Side-chain changes in a minibinder against phosphatase 197R

The target was the tyrosine-protein phosphatase domain of putative tyrosine phosphatase 197R from Invertebrate iridescent virus 6.

Target sequence: RPTLGSLSDKKALFGGYPTQEQVYLLESIGVEWFVDLTLGNEKRTTPYIIQNKEKYITFPIMDQRVPENIIEFVKFINKLVNIISGLTDCEKLYIHCKGGHGRSGLIAATLLCVMDEISPEKAIKETTLSHPQTKAQCNFLHYLFGSQNINND

Starting binder sequence: MDYELNEKKIEELEELFEDLVKKIKKKHPELKEYVDEEVKEFFKLVKKNVEAAVNIFFRLLRMLSQ

The two are predicted to dock like this:
């Protein structure tokens, strides 16, 4: 189920693993990029087809876990921010895991901390249905943003 | 909390950071002096305080996104 994100005038949407029907609906409202956080072998995740295959991005994160390599994570976030910043007014991207909560919530909260310069505490609160679900995921966000600069907002 | 970091990955982060800096200076040339100070701090920290270096990276990334 898609969860509405507030990033960059609602250009980034977050949710669960979409059905093919949901992909068609997402595409009909301007979703061009699909970002898949699942491991590819997760139960009840039937692969979907998108119109523009080169706009499918993977960044596998184990369910209820955090990224294992901070450098690869920074590369991933850098790529996402560049994509989001380059979207036209009609374009969106959809970031998903399986259930639409823990892993996509972590990414949503990270993007809020980076793009809107808000604290980890506020970012977790503002990602309502997609918020990070585990203590490890919340701690990872605090590790990245909790030292000082985020709180100045 | 302990995240694995090695010399090869640090070099990849440094290259990505240099690319980010080039893009910011092209888009926001008026911020050159501020960016230069952040660059000095990033390279001071990247091998000894990865959290602080990543914070600088994300701070500059935000500038590019605006």
């Amino acid at each position: 189920r898609p969860t509405l994100g507030s990033l960059s005038d609602k250009k980034a949407l977050f949710g669960g693993y979409p059905t093919q029907e949901q992909v068609y609906l997402l595409e009909s409202i301007g979703v061009e990029w699909f970002v898949d956080l699942t491991l590819g072998n997760e139960k009840r995740t039937t692969p979907y087809i998108i119109q523009n295959k080169e706009k499918y991005i993977t960044f596998p994160i184990m369910d209820q876990r955090v990224p294992e390599n901070i450098i690869e994570f920074v590369k991933f976030i850098n790529k996402l921010v560049n994509i989001i910043s380059g979207l036209t007014d009609c374009e969106k991207l959809y970031i998903h895991c399986k259930g639409g909560h823990g892993r996509s919530g972590l990414i949503a909260a990270t993007l809020l901390c980076v793009m809107d310069e808000i604290s980890p505490e506020k970012a977790i609160k503002e990602t309502t249905l997609s918020h990070p679900q585990t203590k490890a995921q919340c701690n990872f966000l605090h590790y990245l943003f909790g030292s000082q600069n985020i709180n100045n907002d | 909390m302990d995240y694995e970091l090695n010399e090869k990955k640090i070099e990849e982060l440094e290259e990505l950071f240099e690319d980010l800096v080039k893009k910011i200076k092209k888009k926001h040339p008026e911020l050159k002096e501020y960016v230069d100070e952040e660059v000095k701090e990033f390279f001071k920290l990247v091998k000894k305080n990865v959290e602080a270096a990543v914070n600088i990276f994300f701070r500059l990334l935000r500038m590019l996104s605006q």

All structures and binding changes described here were computed predictions, not laboratory measurements.

The first step changed L to H at position 61, in the binder's third helix, where leucine lay against the target's N78, V81 and V114. Predicted affinity decreased, so the starting design remained the parent sequence, the best design so far and the basis for the next mutation. The variant had no reliably modelled binding position. Polar histidine probably suited the two valines poorly.

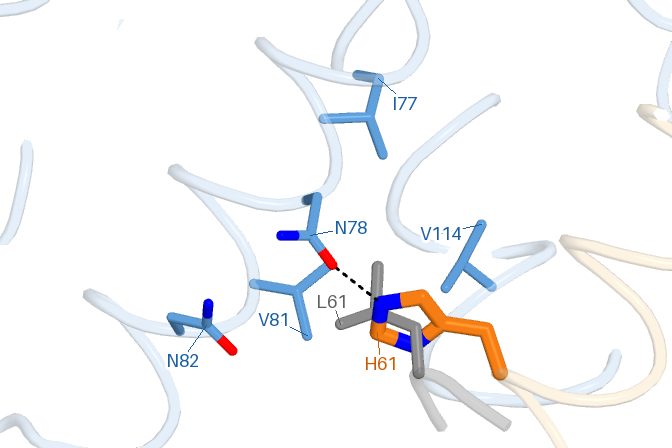
L to H at position 61, with the old side chain gray, the new one orange, and target residues including N78, V81 and V114 blue. Dashes in these pictures mark polar contacts in a single prediction; only those that persist from model to model count as bonds in the text.

Next came R to M at position 62. The arginine touched the target's V114 and formed a salt bridge with its E117. This mutation lowered predicted affinity and left the binder's placement uncertain. Methionine is long but uncharged, which suggested that the charge pairing mattered.

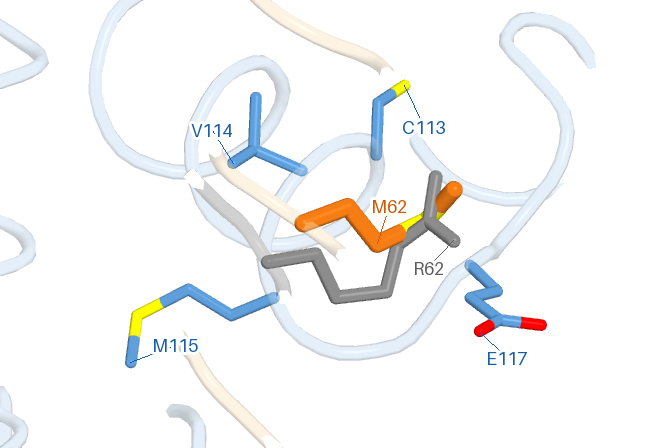
R to M at position 62, beside target residues V114, M115 and E117.

The same arginine, the partner of target E117, was then mutated from R to D at position 62. Predicted affinity fell, and no dependable complex emerged. Aspartate is short and negative, so it may have turned an attraction into a repulsion.

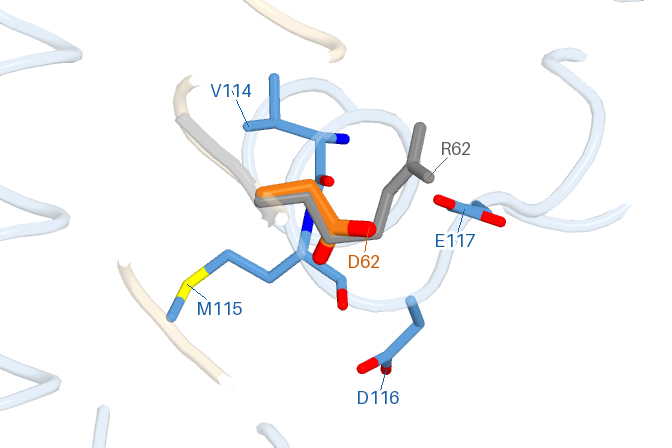
R to D at position 62, near target residues V114, D116 and E117.

Earlier in the third helix, E to Q at position 51 replaced a glutamate that rested on the target's Y143. Predicted affinity increased, and Q51 entered the parent sequence. Glutamine kept that packing and added a hydrogen bond to the backbone of Y143, while binder K9 no longer sat close to the similarly charged target K75. An amide can donate a hydrogen bond where a charged carboxylate cannot, a likely source of the gain.

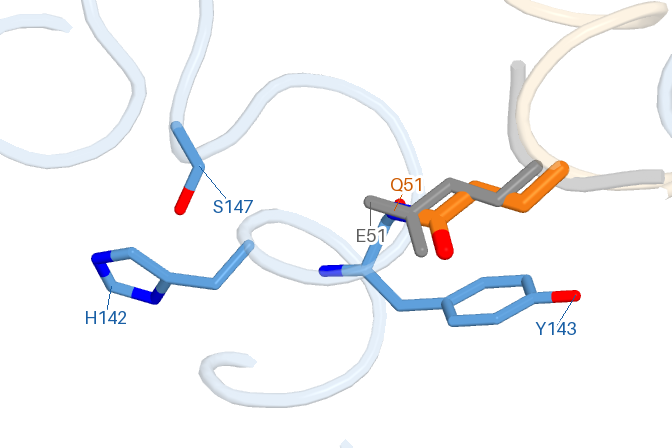
E to Q at position 51, with target residues H142, Y143 and S147.

The following step was F to A at position 58, also in the third helix. The ring sat among the target's V74, I77, V114, L144 and F145. Predicted affinity dropped sharply, and the binder could not be placed with confidence. A methyl group presumably left this hydrophobic pocket mostly empty.

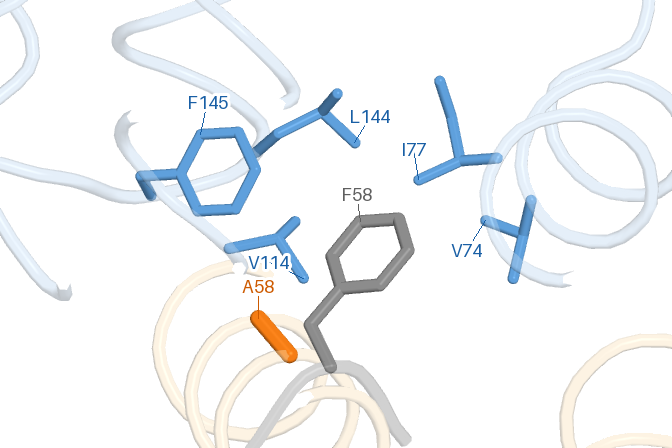
F to A at position 58, among target residues V74, I77, V114, L144 and F145.

L to I at position 61 altered a leucine that now contacted target I77 as well as N78, V81 and V114. The decrease in predicted affinity was large, with no trustworthy structure to inspect. Isoleucine matches leucine in size but branches closer to the backbone, so shape seemed to matter along with hydrophobicity.

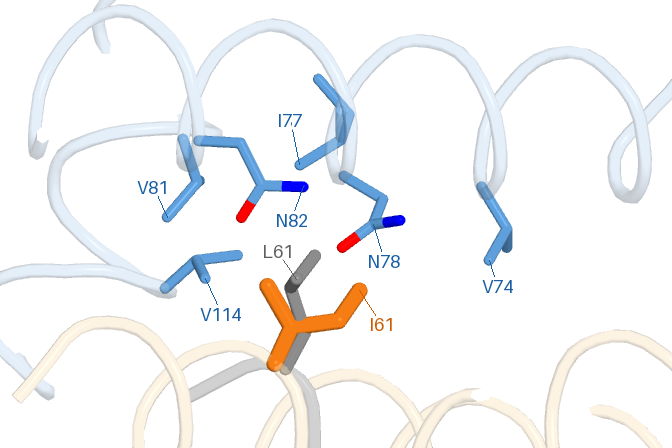
L to I at position 61, facing target residues I77, N78, V81 and V114.

With F to L at position 58, an aliphatic side chain replaced the ring in the target's hydrophobic pocket. Predicted affinity went down. Leucine still reached target V114, L144 and F145 but missed V74 and I77, and apparently filled only part of the space. In the binder's first helix, L13 also lost target V74, and L16 lost target N78.

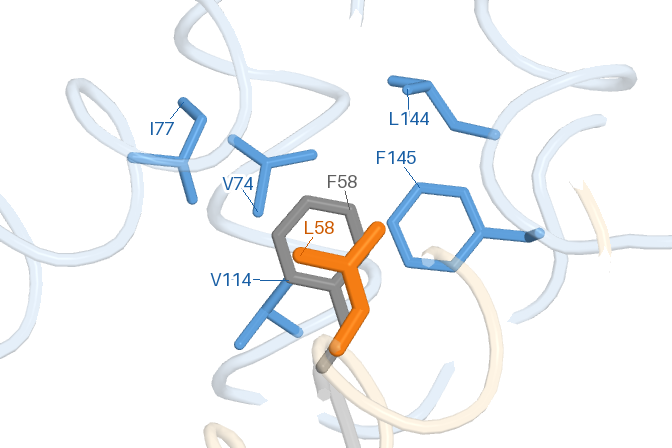
F to L at position 58, with target residues V74, I77, V114, L144 and F145.

L to H at position 61 was then repeated with Q51 present, removing the leucine that met target I77, N78, V81 and V114. This time predicted affinity decreased steeply relative to the parent sequence. The bound arrangement was again uncertain, and a polar ring on a mostly nonpolar surface remained the likely problem.

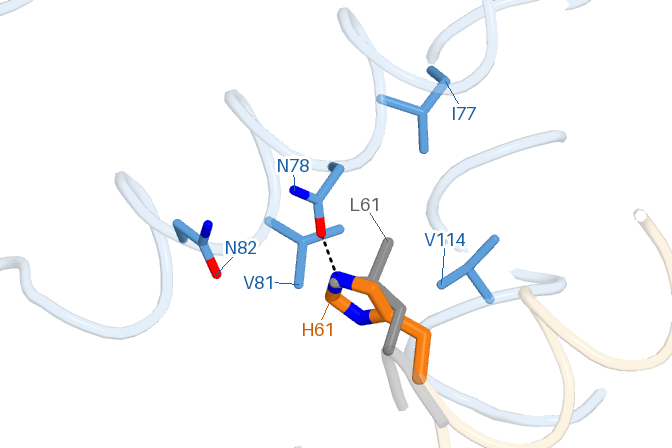
L to H at position 61, next to target residues I77, N78, V81 and V114.

Another step made F to V at position 58, where the ring spanned the target pocket from V74 to F145. The result was lower predicted affinity. Valine touched only target L144 and F145, and the binder shifted. Its N55 gained hydrogen bonds to the target backbone at Y143 and L144, and its R62 reached target F145, but its L13, L16 and L61 lost target V74, N78 and V81, respectively. The new contacts seemingly could not repay the lost packing.

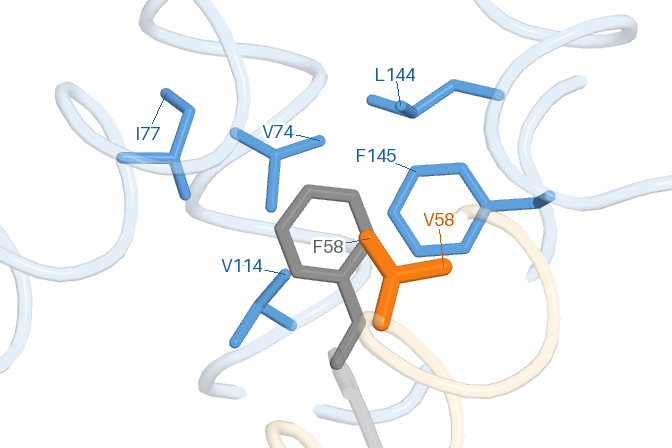
F to V at position 58, surrounded by target residues V74, I77, V114, L144 and F145.

F to I at position 58 exchanged the same pocket-filling ring for another branched side chain. Predicted affinity declined. Isoleucine retained only target V74 and F145. Some contacts appeared elsewhere, including a hydrogen bond from binder N55 to the target's Y143 backbone, but binder L16 and L61 left target N78 and the R62 salt bridge broke. Like the other replacements here, isoleucine was probably too small.

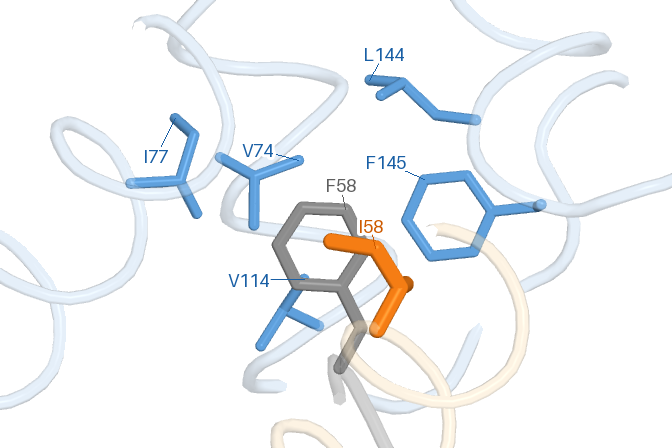
F to I at position 58, shown with target residues V74, I77, V114, L144 and F145.

R to A at position 62 shortened a residue that lay along target V114 and M115 and paired with E117. A decrease in predicted affinity followed. Alanine still touched E117 but could form no salt bridge. Together with methionine and aspartate, it pointed to a preference for a long, positive side chain.

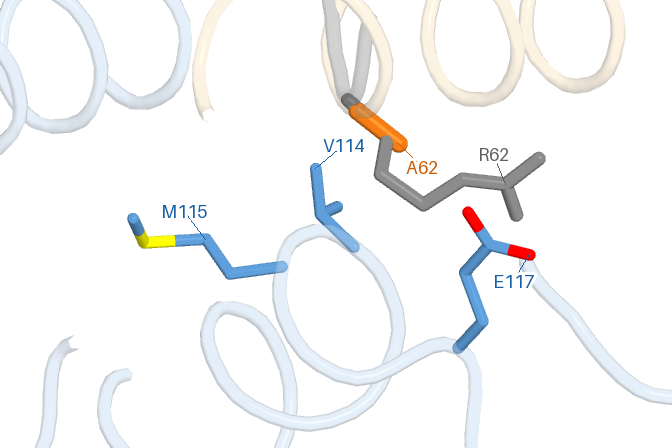
R to A at position 62, alongside target residues V114, M115 and E117.

In the third helix, F to K at position 57 replaced a ring that covered the target's V74 and N78. Predicted affinity fell greatly, and the modelled complex was unreliable. Lysine lacks a broad nonpolar face, and its charge may have been costly to bury.

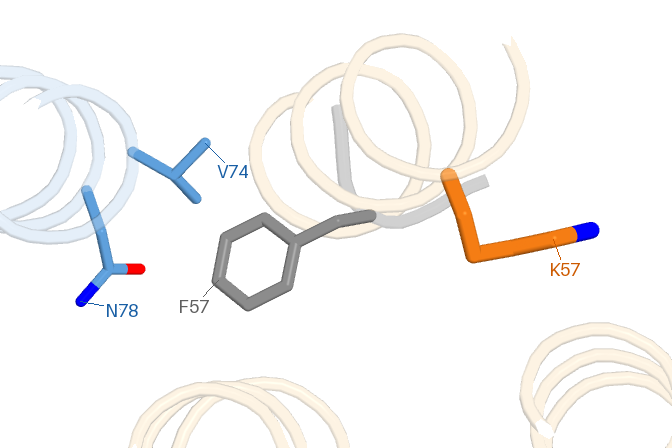
F to K at position 57, with the variant overlaid on the parent sequence's bound position near target V74 and N78.

L to Q at position 61 put an amide where leucine had met target I77, N78, V81 and V114. There was a large loss of predicted affinity and no convincing placement of the binder. Considered with histidine and isoleucine, glutamine suggested that this site needed both nonpolar character and leucine's shape.

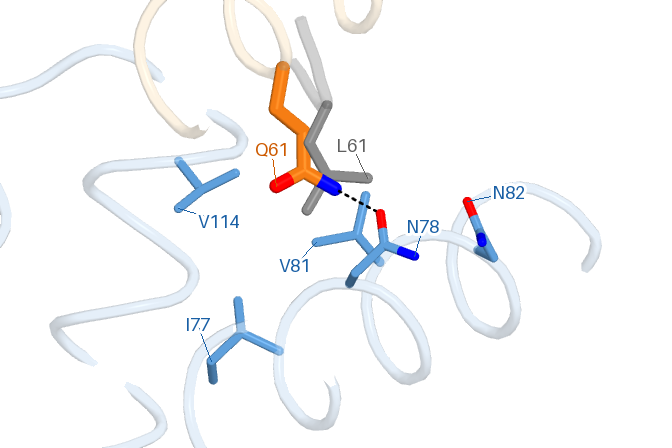
L to Q at position 61, opposite target residues I77, N78, V81 and V114.

In the first helix, L to F at position 13 changed a leucine that contacted the target's I71 and V74. Predicted affinity increased substantially, and F13 joined Q51 in the parent sequence. Phenylalanine lay on I71 alone, while binder L16 picked up target V74 and binder K9 lost I71. The ring may have covered I71 more fully, although the contacts did not explain so large a gain.

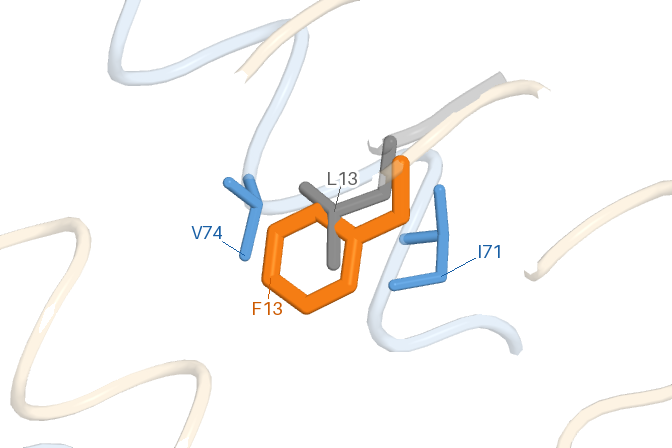
L to F at position 13, beside target residues I71 and V74.

On this parent sequence, F to V at position 57 removed the ring lying over target V74 and N78. Predicted affinity decreased markedly. Valine kept V74 but not N78, and binder L61 lost target I77, although binder K23 gained a hydrogen bond to target N82. As with lysine, losing the broad aromatic surface was the probable cause.

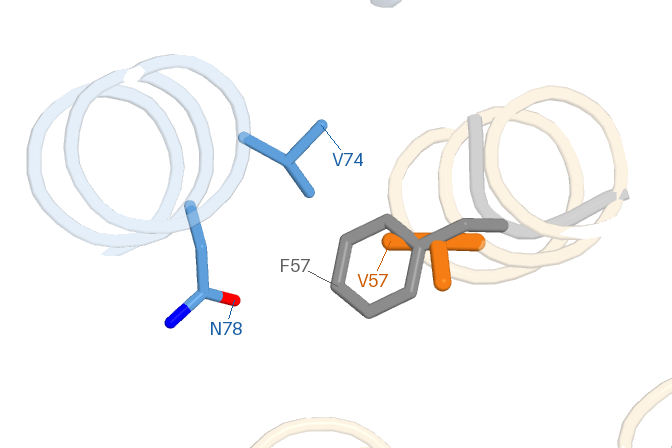
F to V at position 57, with target residues V74 and N78.

Near the end of the third helix, S to D at position 65 replaced a serine that only grazed the target's V81, S85 and M115. The mutation caused a large drop in predicted affinity. Yet aspartate hydrogen-bonded to S85 and leaned on M115, and binder K9 and K23 gained contacts too. These additions did not account for the result; one possibility was the cost of partly shielding a negative charge from water.

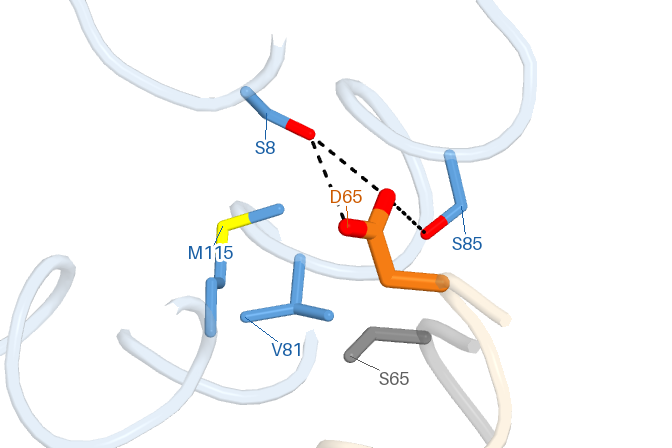
S to D at position 65, near target residues V81, S85 and M115.

K to Q at position 9 neutralized a first-helix lysine that, in the current parent sequence, formed a salt bridge with target E72 and sat close to target K75. Predicted affinity rose, and the mutation was kept. Glutamine only brushed target N69 and I71. Elsewhere, binder Y3 gained a hydrogen bond to the backbone of target P67, and the backbone of binder Q51 gained one to target Y143. These bonds and relief from repulsion by K75 may have outweighed the lost salt bridge.

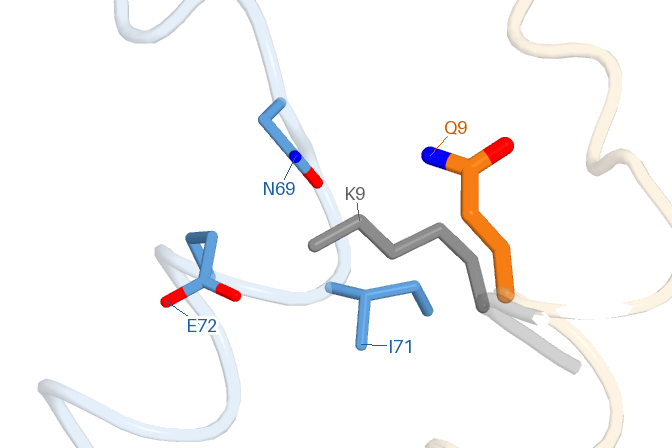
K to Q at position 9, with target residues N69, I71 and E72.

The best design overall carried Q9, F13 and Q51, and its predicted affinity was far higher than that of the starting design.

Final binder sequence: MDYELNEKQIEEFEELFEDLVKKIKKKHPELKEYVDEEVKEFFKLVKKNVQAAVNIFFRLLRMLSQ

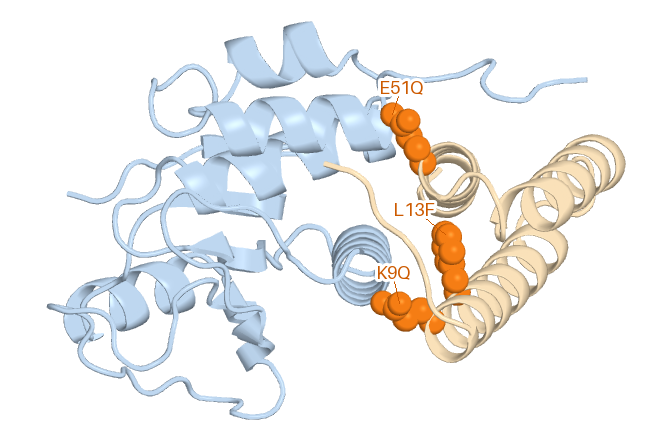
The whole final complex, with the target pale blue, the binder pale orange, and the side chains that differ from the start as orange spheres.

Against this target, the predictions favored a hydrophobic core on the binder's third helix: phenylalanine at 57 over target V74 and N78, phenylalanine at 58 in the pocket of V74, I77, V114, L144 and F145, and leucine at 61 against I77, N78, V81 and V114. On either side, they favored arginine at 62 to pair with target E117 and glutamine at 51 to bond with the target's Y143 backbone. On the first helix, they preferred phenylalanine at 13 against target I71, and neutral glutamine over lysine at 9.

The predictions argued against smaller or charged replacements for the rings at 57 and 58, polar side chains or isoleucine at 61, loss of the positive charge at 62, and aspartate at 65. Extra hydrogen bonds did not raise predicted affinity when they came with a loss of core packing.